# Shaping a minibinder for a DUF3368 domain-containing protein

How does a small protein grip a surface where greasy side chains lie among charged ones? It has to cover the hydrophobic patches while leaving each charge either a partner or access to water. That is the problem at this largely helical site on a DUF3368 domain-containing protein from Gammaproteobacteria.

Target sequence: MTNKPGKIVISDTTAITYLSQINAIGLLKSLFKTIYIPEAVYHELTRQGDHIGGSKEVKNLPWIKVKKMHSYDEYSKKFKKKLDPGESQAIGLAMHMNADLLIIDELDGRWEAKNQGIRITGMLGIFKMAKERNIIPAVAPYLNKLRLTNFKISPALYRTVLEDVGEAGKTKKA

Starting binder, 79 residues: MTFEELLRKFLKFVEEVKKFGSKITNVRVELEDGKLYVVILPRDEDGFFLDPPLELEAKGITEEEFEEIKRKVLEMVKQ

Backbone model:
Amino acid sequence: MTNKPGKIVISDTTAITYLSQINAIGLLKSLFKTIYIPEAVYHELTRQGDHIGGSKEVKNLPWIKVKKMHSYDEYSKKFKKKLDPGESQAIGLAMHMNADLLIIDELDGRWEAKNQGIRITGMLGIFKMAKERNIIPAVAPYLNKLRLTNFKISPALYRTVLEDVGEAGKTKKA
Amino acid sequence: MTFEELLRKFLKFVEEVKKFGSKITNVRVELEDGKLYVVILPRDEDGFFLDPPLELEAKGITEEEFEEIKRKVLEMVKQ
């Protein structure tokens, strides 16, 4: 990132929650400097108290910015499928801001974002980007921590990601 | 689900991934604990586009049927 304006990166709930749980939320700052979340994502993260992964971070980290807008219905009426409020607002915000990237992991939300022409990544893409940019030396330790959470990673996906990043010899059989 | 229905579902999945113009960096077709998996890791310029695996219960699939699905999926990816 040289003389260009900073990228506009928007996140749904999942990445914030699970990166918080594995003590890796700082990867988002290292990769993107600033991320934006819609009010629905903020509310979802903060509603049930600070024990929820990501709650303290969205309240306290100045580089996670909450964006309010009044036009979500104008965007969501174009969707092929009704989505959860966090997903719906994240996609609507990405359309409104002409976001460079949306961080989203749920299948229906990912396909809807692609339908709207939004560039997307997910949790595993974050680890790959961090390795490619020399922010972390390896993906496998982060995948292993993530597997100890409720984030779902099939054995086939785990092996395929490690193979893709050149860490296949570090696989654990499931 | 019949073998032909399973094959059609997997080939449609590959077709949809290719329509989005993503580079495909890795494809796996595996049979594990009676479940058939296809994993495609498409990639774009700035990000890692990650689809969840398509998981179907494919009990009773013969080795020949699995190899046929694998061959056709890999063939379509190359096109």
């Amino acid at each position: 990132m040289t003389n260009k304006p900073g990228k506009i990166v928007i996140s749904d709930t999942t990445a914030i929650t699970y990166l918080s749980q594995i003590n890796a939320i700082g990867l988002l700052k290292s990769l993107f400097k600033t991320i934006y979340i819609p009010e629905a994502v903020y509310h979802e993260l903060t509603r049930q108290g600070d024990h929820i992964g990501g709650s303290k971070e969205v309240k306290n980290l100045p580089w996670i910015k909450v964006k309010k807008m009044h036009s979500y219905d104008e965007y969501s009426k174009k969707f092929k499928k009704k989505l959860d409020p966090g997903e719906s607002q994240a996609i609507g915000l990405a359309m409104h801001m002409n976001a460079d990237l949306l961080i989203i992991d749920e299948l229906d939300g990912r396909w809807e974002a692609k339908n709207q022409g939004i560039r997307i990544t997910g949790m595993l893409g974050i680890f790959k980007m961090a390795k490619e940019r020399n922010i972390i030396p390896a993906v496998a330790p982060y995948l292993n921590k993530l597997r100890l959470t409720n984030f779902k990673i099939s054995p086939a996906l785990y092996r395929t990601v490690l193979e893709d990043v050149g860490e296949a010899g570090k696989t654990k059989k499931a | 689900m019949t073998f032909e229905e399973l094959l059609r579902k997997f080939l449609k999945f590959v077709e949809e991934v290719k329509k989005f113009g993503s580079k495909i960096t890795n494809v796996r077709v595996e049979l594990e604990d009676g479940k058939l998996y296809v994993v495609i890791l498409p990639r774009d310029e700035d990000g890692f586009f990650l689809d969840p695996p398509l998981e179907l219960e494919a009990k009773g699939i013969t080795e020949e049927e699995f190899e046929e699905i694998k061959r056709k999926v890999l063939e379509m990816v190359k096109q």

All structures and binding effects here are computed, not measured. Each candidate is built on the best design so far, called the template, and compared with it.

## L41F, D46H and L50V

Q: Is the candidate with L41F, D46H and L50V predicted to bind the target more strongly?

A: No, it is predicted to bind far more weakly. In the template, binder L41 rests against target T160, V161 and D164, and binder D46 forms a salt bridge with target R119. Binder L50 touches target L124 and makes a backbone hydrogen bond to target R110. The candidate cannot be placed reliably on the target. Crowding, a lost charge pair or reduced reach could each contribute, but their effects cannot be separated.

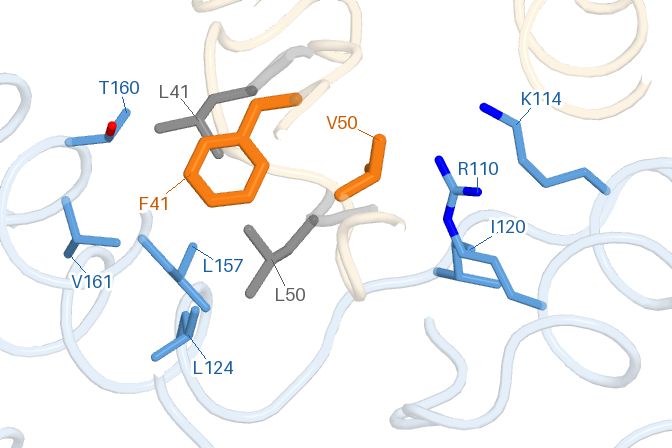
L41F and L50V, with old side chains in gray, new ones in orange, and target residues including R110, L124, T160 and V161 in blue. Here and below, any dashes link polar atoms that lie close in one sampled model; the text counts only contacts that most of the models share.

## F49A

Q: Assume F49A is introduced. Is binding predicted to drop?

A: Yes, it is predicted to drop. The binder's F49 ring lies against target K114 and I120, whereas the alanine candidate has no dependable bound position. A methyl group probably covers too little of this hydrocarbon surface.

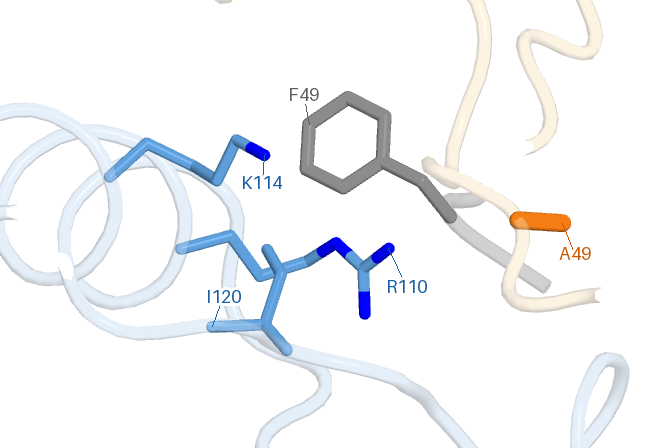
F49A beside target R110, K114 and I120.

## E45I

Q: If the E45I candidate were built, would it beat the template?

A: Probably not; it is expected to fall short. Binder E45 sits in a loop and only grazes target R119, yet with isoleucine the binding arrangement becomes uncertain. Losing a negative charge near arginine may matter, but so faint a contact does not explain the result.

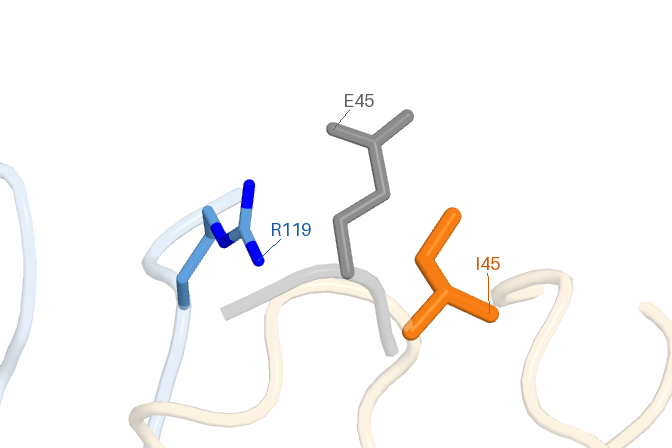
E45I near target R119, with the candidate laid onto the template's pose.

## F48M

Q: How does F48M rate as a change to binding?

A: Most likely neutral, by prediction. In the binder's third strand, F48 touches target K128 and makes a backbone hydrogen bond to target T121. Methionine meets target M129 instead. Meanwhile binder R28 gains contact with target A156, and binder E55 hydrogen-bonds to target S154. Gains and losses seem to balance, and the substitution is not kept.

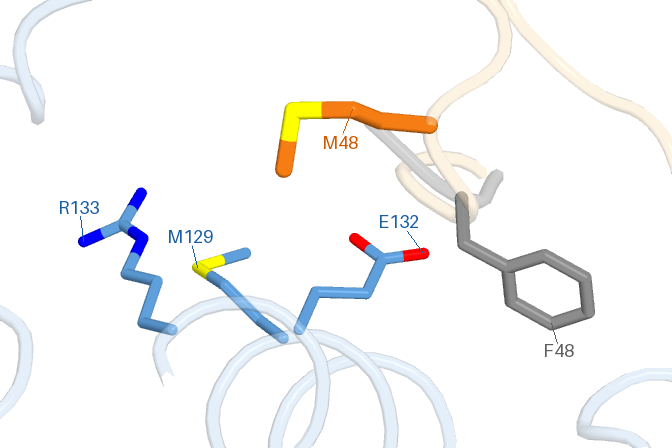
F48M near target M129, E132 and R133, with the old binder laid onto the new pose.

## L50W

Q: Is the L50W candidate predicted to bind more strongly?

A: No, its predicted binding is weaker. Binder L50 fits against target L124 while its backbone bonds to target R110. With tryptophan, no trustworthy complex emerges, which suggests that the bulky double ring does not fit at this point on the strand.

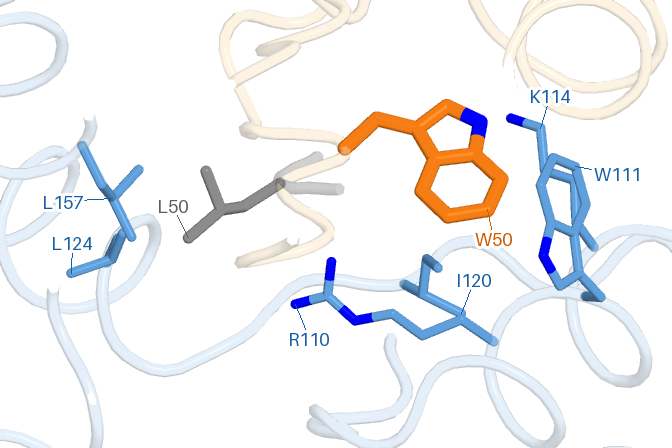
L50W among target R110, W111, K114, I120, L124 and L157.

## F13Y

Q: Suppose F13Y is made. Is binding predicted to fall?

A: No, it is predicted to stay level. F13, in the binder's first helix, just brushes target W111. Tyrosine keeps the aromatic ring and makes fuller contact. Elsewhere, binder R28 gains packing against target A156 and R159, but binder K19 comes near the similarly charged target K80, perhaps offsetting the gains. The template keeps F13.

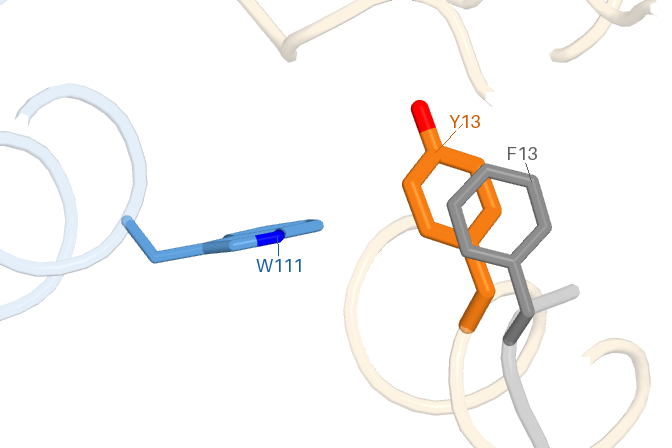
F13Y beside target W111.

## F49Q

Q: Would a candidate carrying F49Q outdo the template?

A: Probably not; its computed binding is weaker. Glutamine replaces the binder ring that covers target K114 and I120, and the candidate finds no convincing placement. Since both alanine and this longer, polar side chain fall short, the position seems to need hydrophobic bulk.

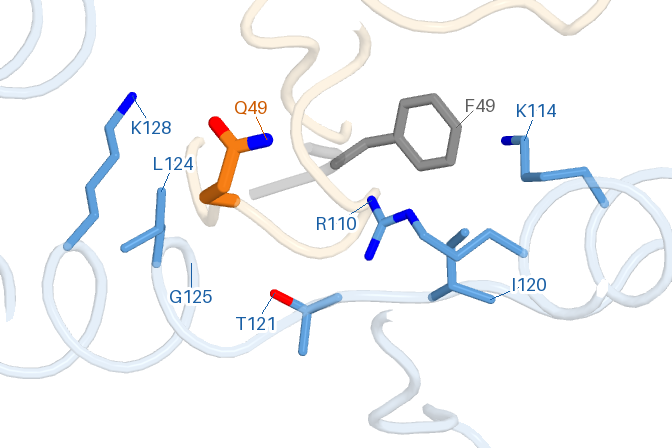
F49Q near target residues including K114, I120 and L124, with the candidate laid onto the template's pose.

## E16R, P52W and P53E

Q: How do E16R, P52W and P53E rate together?

A: Most likely beneficial, with a large predicted gain. In the binder's first helix, E16 has no lasting target contact, whereas R16 lies against target W111. In the third strand, binder P52 touches only target L107, while W52 reaches target L107, R110, W111, K114 and I120. Binder E53 keeps the proline's contact with target L157 and adds a hydrogen bond to target S154.

Neighbouring binder residues gain too: the F49 and D51 backbones bond to target T121 and R110 respectively, and F48 meets target R119. Tryptophan plausibly suits a patch lined with hydrophobic groups and the long stems of basic residues, and removing two prolines may let the strand adjust. No single substitution can take the credit, and all three enter the template.

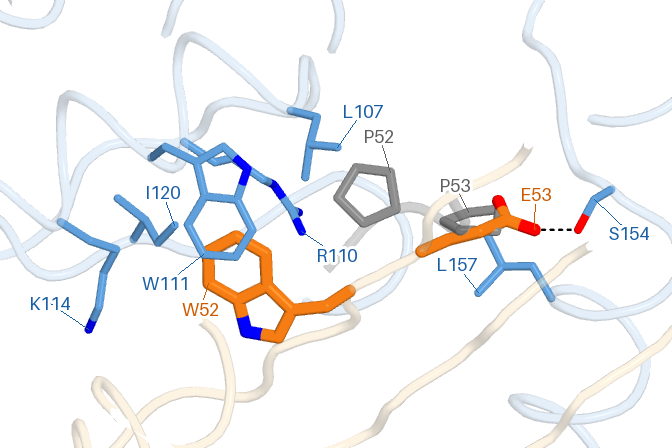
P52W and P53E among target L107, R110, W111, K114, I120, S154 and L157, with the old binder laid onto the new pose.

## F13V

Q: Is the F13V version a better binder than the new template?

A: No, it is predicted to be poorer. Binder F13 now rests on target W111, and valine does too, so the contacts alone do not explain the loss. A small, branched side chain may cover less of the ring, and it is generally less comfortable in a helix.

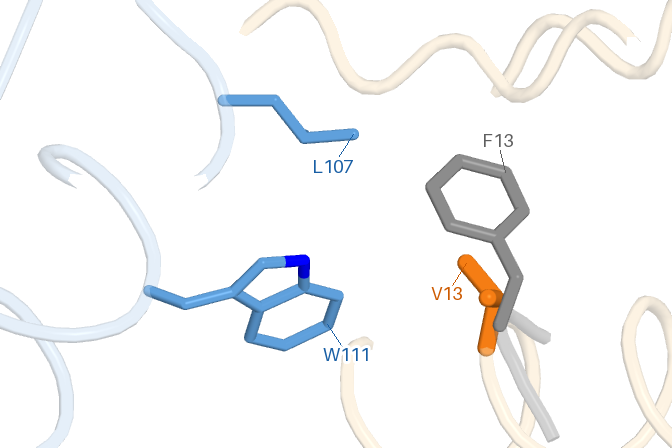
F13V beside target L107 and W111.

## P42L

Q: Is the P42L candidate predicted to hold the target more tightly?

A: Yes, its modelled binding is stronger. Neither proline nor leucine at this second-strand position keeps contact with the target, so the effect appears indirect. Leucine restores a backbone NH and may let the strand settle better. Binder T25 gains a hydrogen bond to target D164, although binder R43 approaches the like charge of target K128. P42L joins the template.

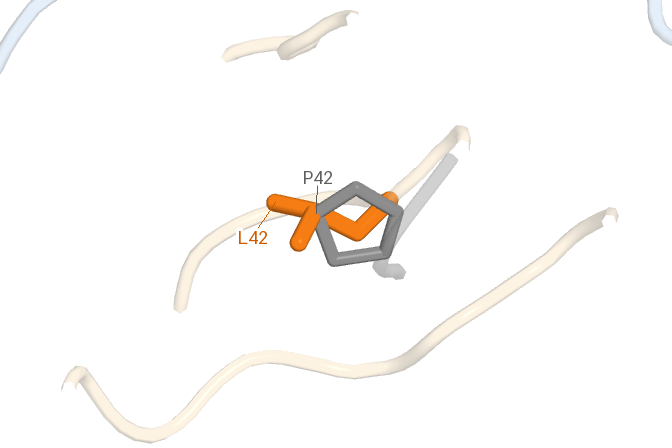
P42L, with no target residue close enough to be drawn.

## F13G

Q: Assume F13G is introduced. Is binding expected to drop?

A: Yes, a drop is predicted. Glycine scarcely reaches target W111, where phenylalanine packs. Binder R16 and F20 also lose their contacts with that ring, and the bond from binder T25 to target D164 disappears. F13 may therefore support a whole cluster of contacts, and flexible glycine may loosen the helix as well.

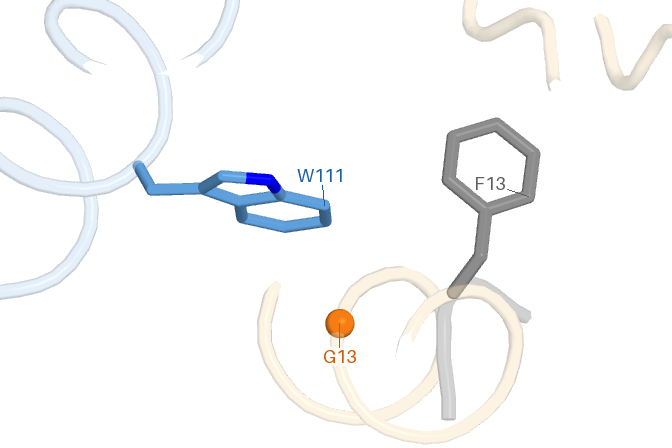
F13G beside target W111, with the old binder laid onto the new pose.

## R16G, L41I and W52F

Q: If built, would a candidate with R16G, L41I and W52F beat the template?

A: Probably not; they are predicted to be even. Binder G16 only skims target W111, where arginine packs. Binder I41 keeps leucine's contacts with target T160, V161 and D164, while F52 retains only target W111 from tryptophan's broad patch.

The salt bridges from binder R43 and D51 to target E132 and R110 are lost, as is the backbone bond from binder F49 to target T121. However, binder F13 now reaches target L107, and binder F20 reaches target R110 and I120. These rings may compensate. None of the substitutions is kept.

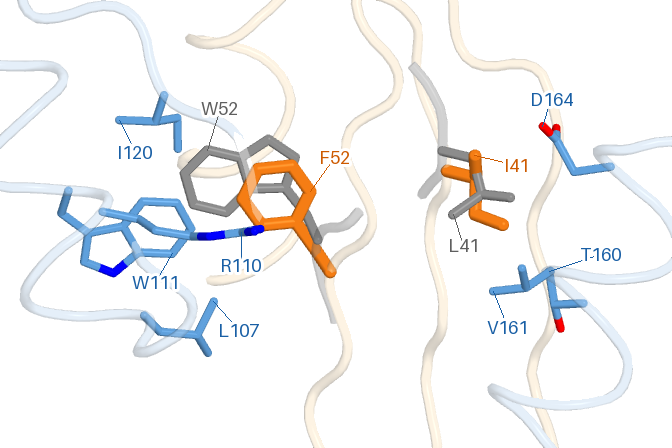
W52F and L41I with target residues including L107, W111, T160, V161 and D164.

## W52F

Q: How does W52F rate on its own?

A: The prediction is most likely neutral. The smaller ring keeps target L107 and W111 but gives up target R110, K114 and I120. Binder F20 picks up target R110 and I120, and binder K19 forms a backbone hydrogen bond to target K114, although binder F13 leaves target W111. Again the helix seems to cover what the smaller ring vacates. The template keeps W52.

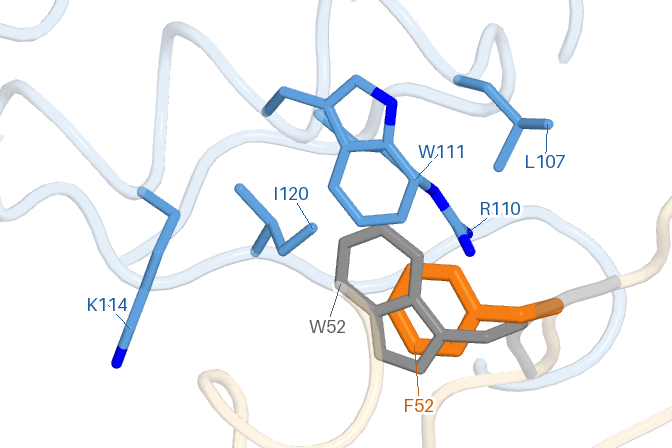
W52F among target L107, R110, W111, K114 and I120.

## N26S, L41K and W52Y

Q: Could you check whether N26S, L41K and W52Y make a better binder than the template?

A: They make a far poorer one, by prediction. In the template, binder N26 touches target T160, binder L41 covers target T160, V161 and D164, and binder W52 fills the patch around target W111. The candidate has no reliable docked arrangement. Burying lysine's charge or tyrosine's hydroxyl could be costly, as could shortening residue 26, but none is tested alone.

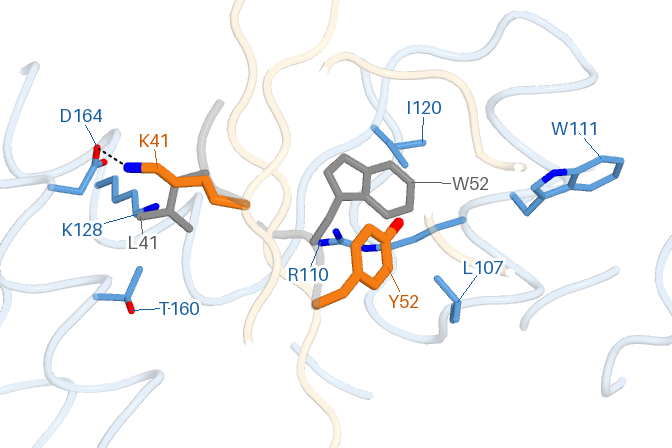
W52Y and L41K with target residues including L107, W111, K128, T160 and D164.

## L50S

Q: Is the L50S candidate predicted to bind more strongly?

A: Yes, stronger binding is predicted. In this template, binder L50 lies against target I120 and T121, a different setting from its original one. Serine keeps only the I120 contact. Binder R28 gains packing against target R159, while binder T25 loses its bond to target D164 and binder L41 loses target V161. These contacts do not readily explain the gain, though a small polar side chain may ease crowding along the strand. L50S is carried forward.

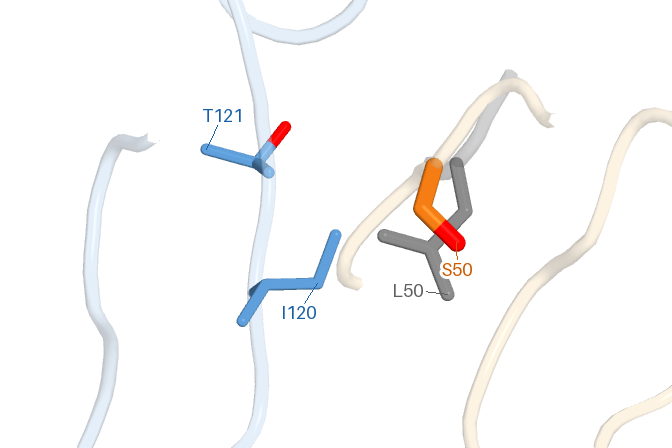
L50S beside target I120 and T121.

## What this target wants from a binder

The best design overall carries E16R, P42L, L50S, P52W and P53E. It is predicted to bind far better than the starting binder, and its interface is modelled with confidence.

Final sequence: MTFEELLRKFLKFVERVKKFGSKITNVRVELEDGKLYVVILLRDEDGFFSDWELELEAKGITEEEFEEIKRKVLEMVKQ

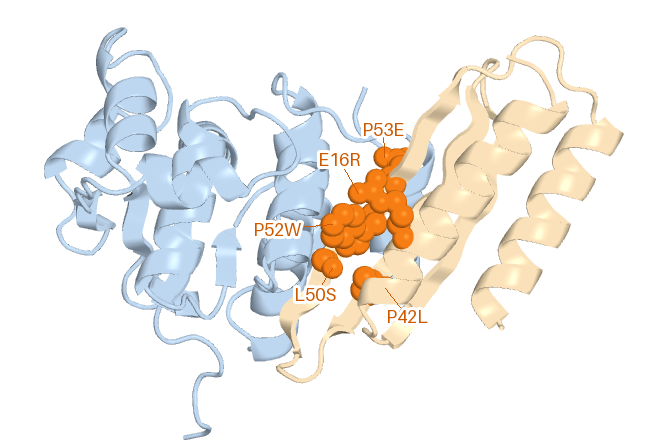
The whole final complex, with the target in pale blue, the binder in pale orange and side chains that differ from the start as orange spheres.

The predictions favor a largely aromatic cluster around target W111, formed by binder F13, R16, V17, F20 and W52. Position 13 does best with a ring, and position 52 accepts tryptophan or phenylalanine. They also favor hydrophobic bulk at binder position 49, tested only in the starting design, whose phenylalanine ends up against target L124, G125 and K128. Binder Y37, V39 and L41 cover the target stretch from S154 to D164.

Polar partners complete the modelled interface, although most are not tested individually. Binder D44 and D46 pair with target R119, and binder E30 and E32 with target R159. Binder R28, R43 and D51 pair with target E163, E132 and R110 respectively. The binder's third strand adds hydrogen bonds to target R110, T121 and S154.

Along the binder's strands, the predictions prefer leucine to proline at 42, and serine to leucine at 50. They argue against valine or glycine at 13, isoleucine at 45, alanine or glutamine at 49, and tryptophan at 50. A medium aliphatic side chain is the cautious choice at 41, since phenylalanine and lysine appear there only in combinations predicted to bind far more weakly.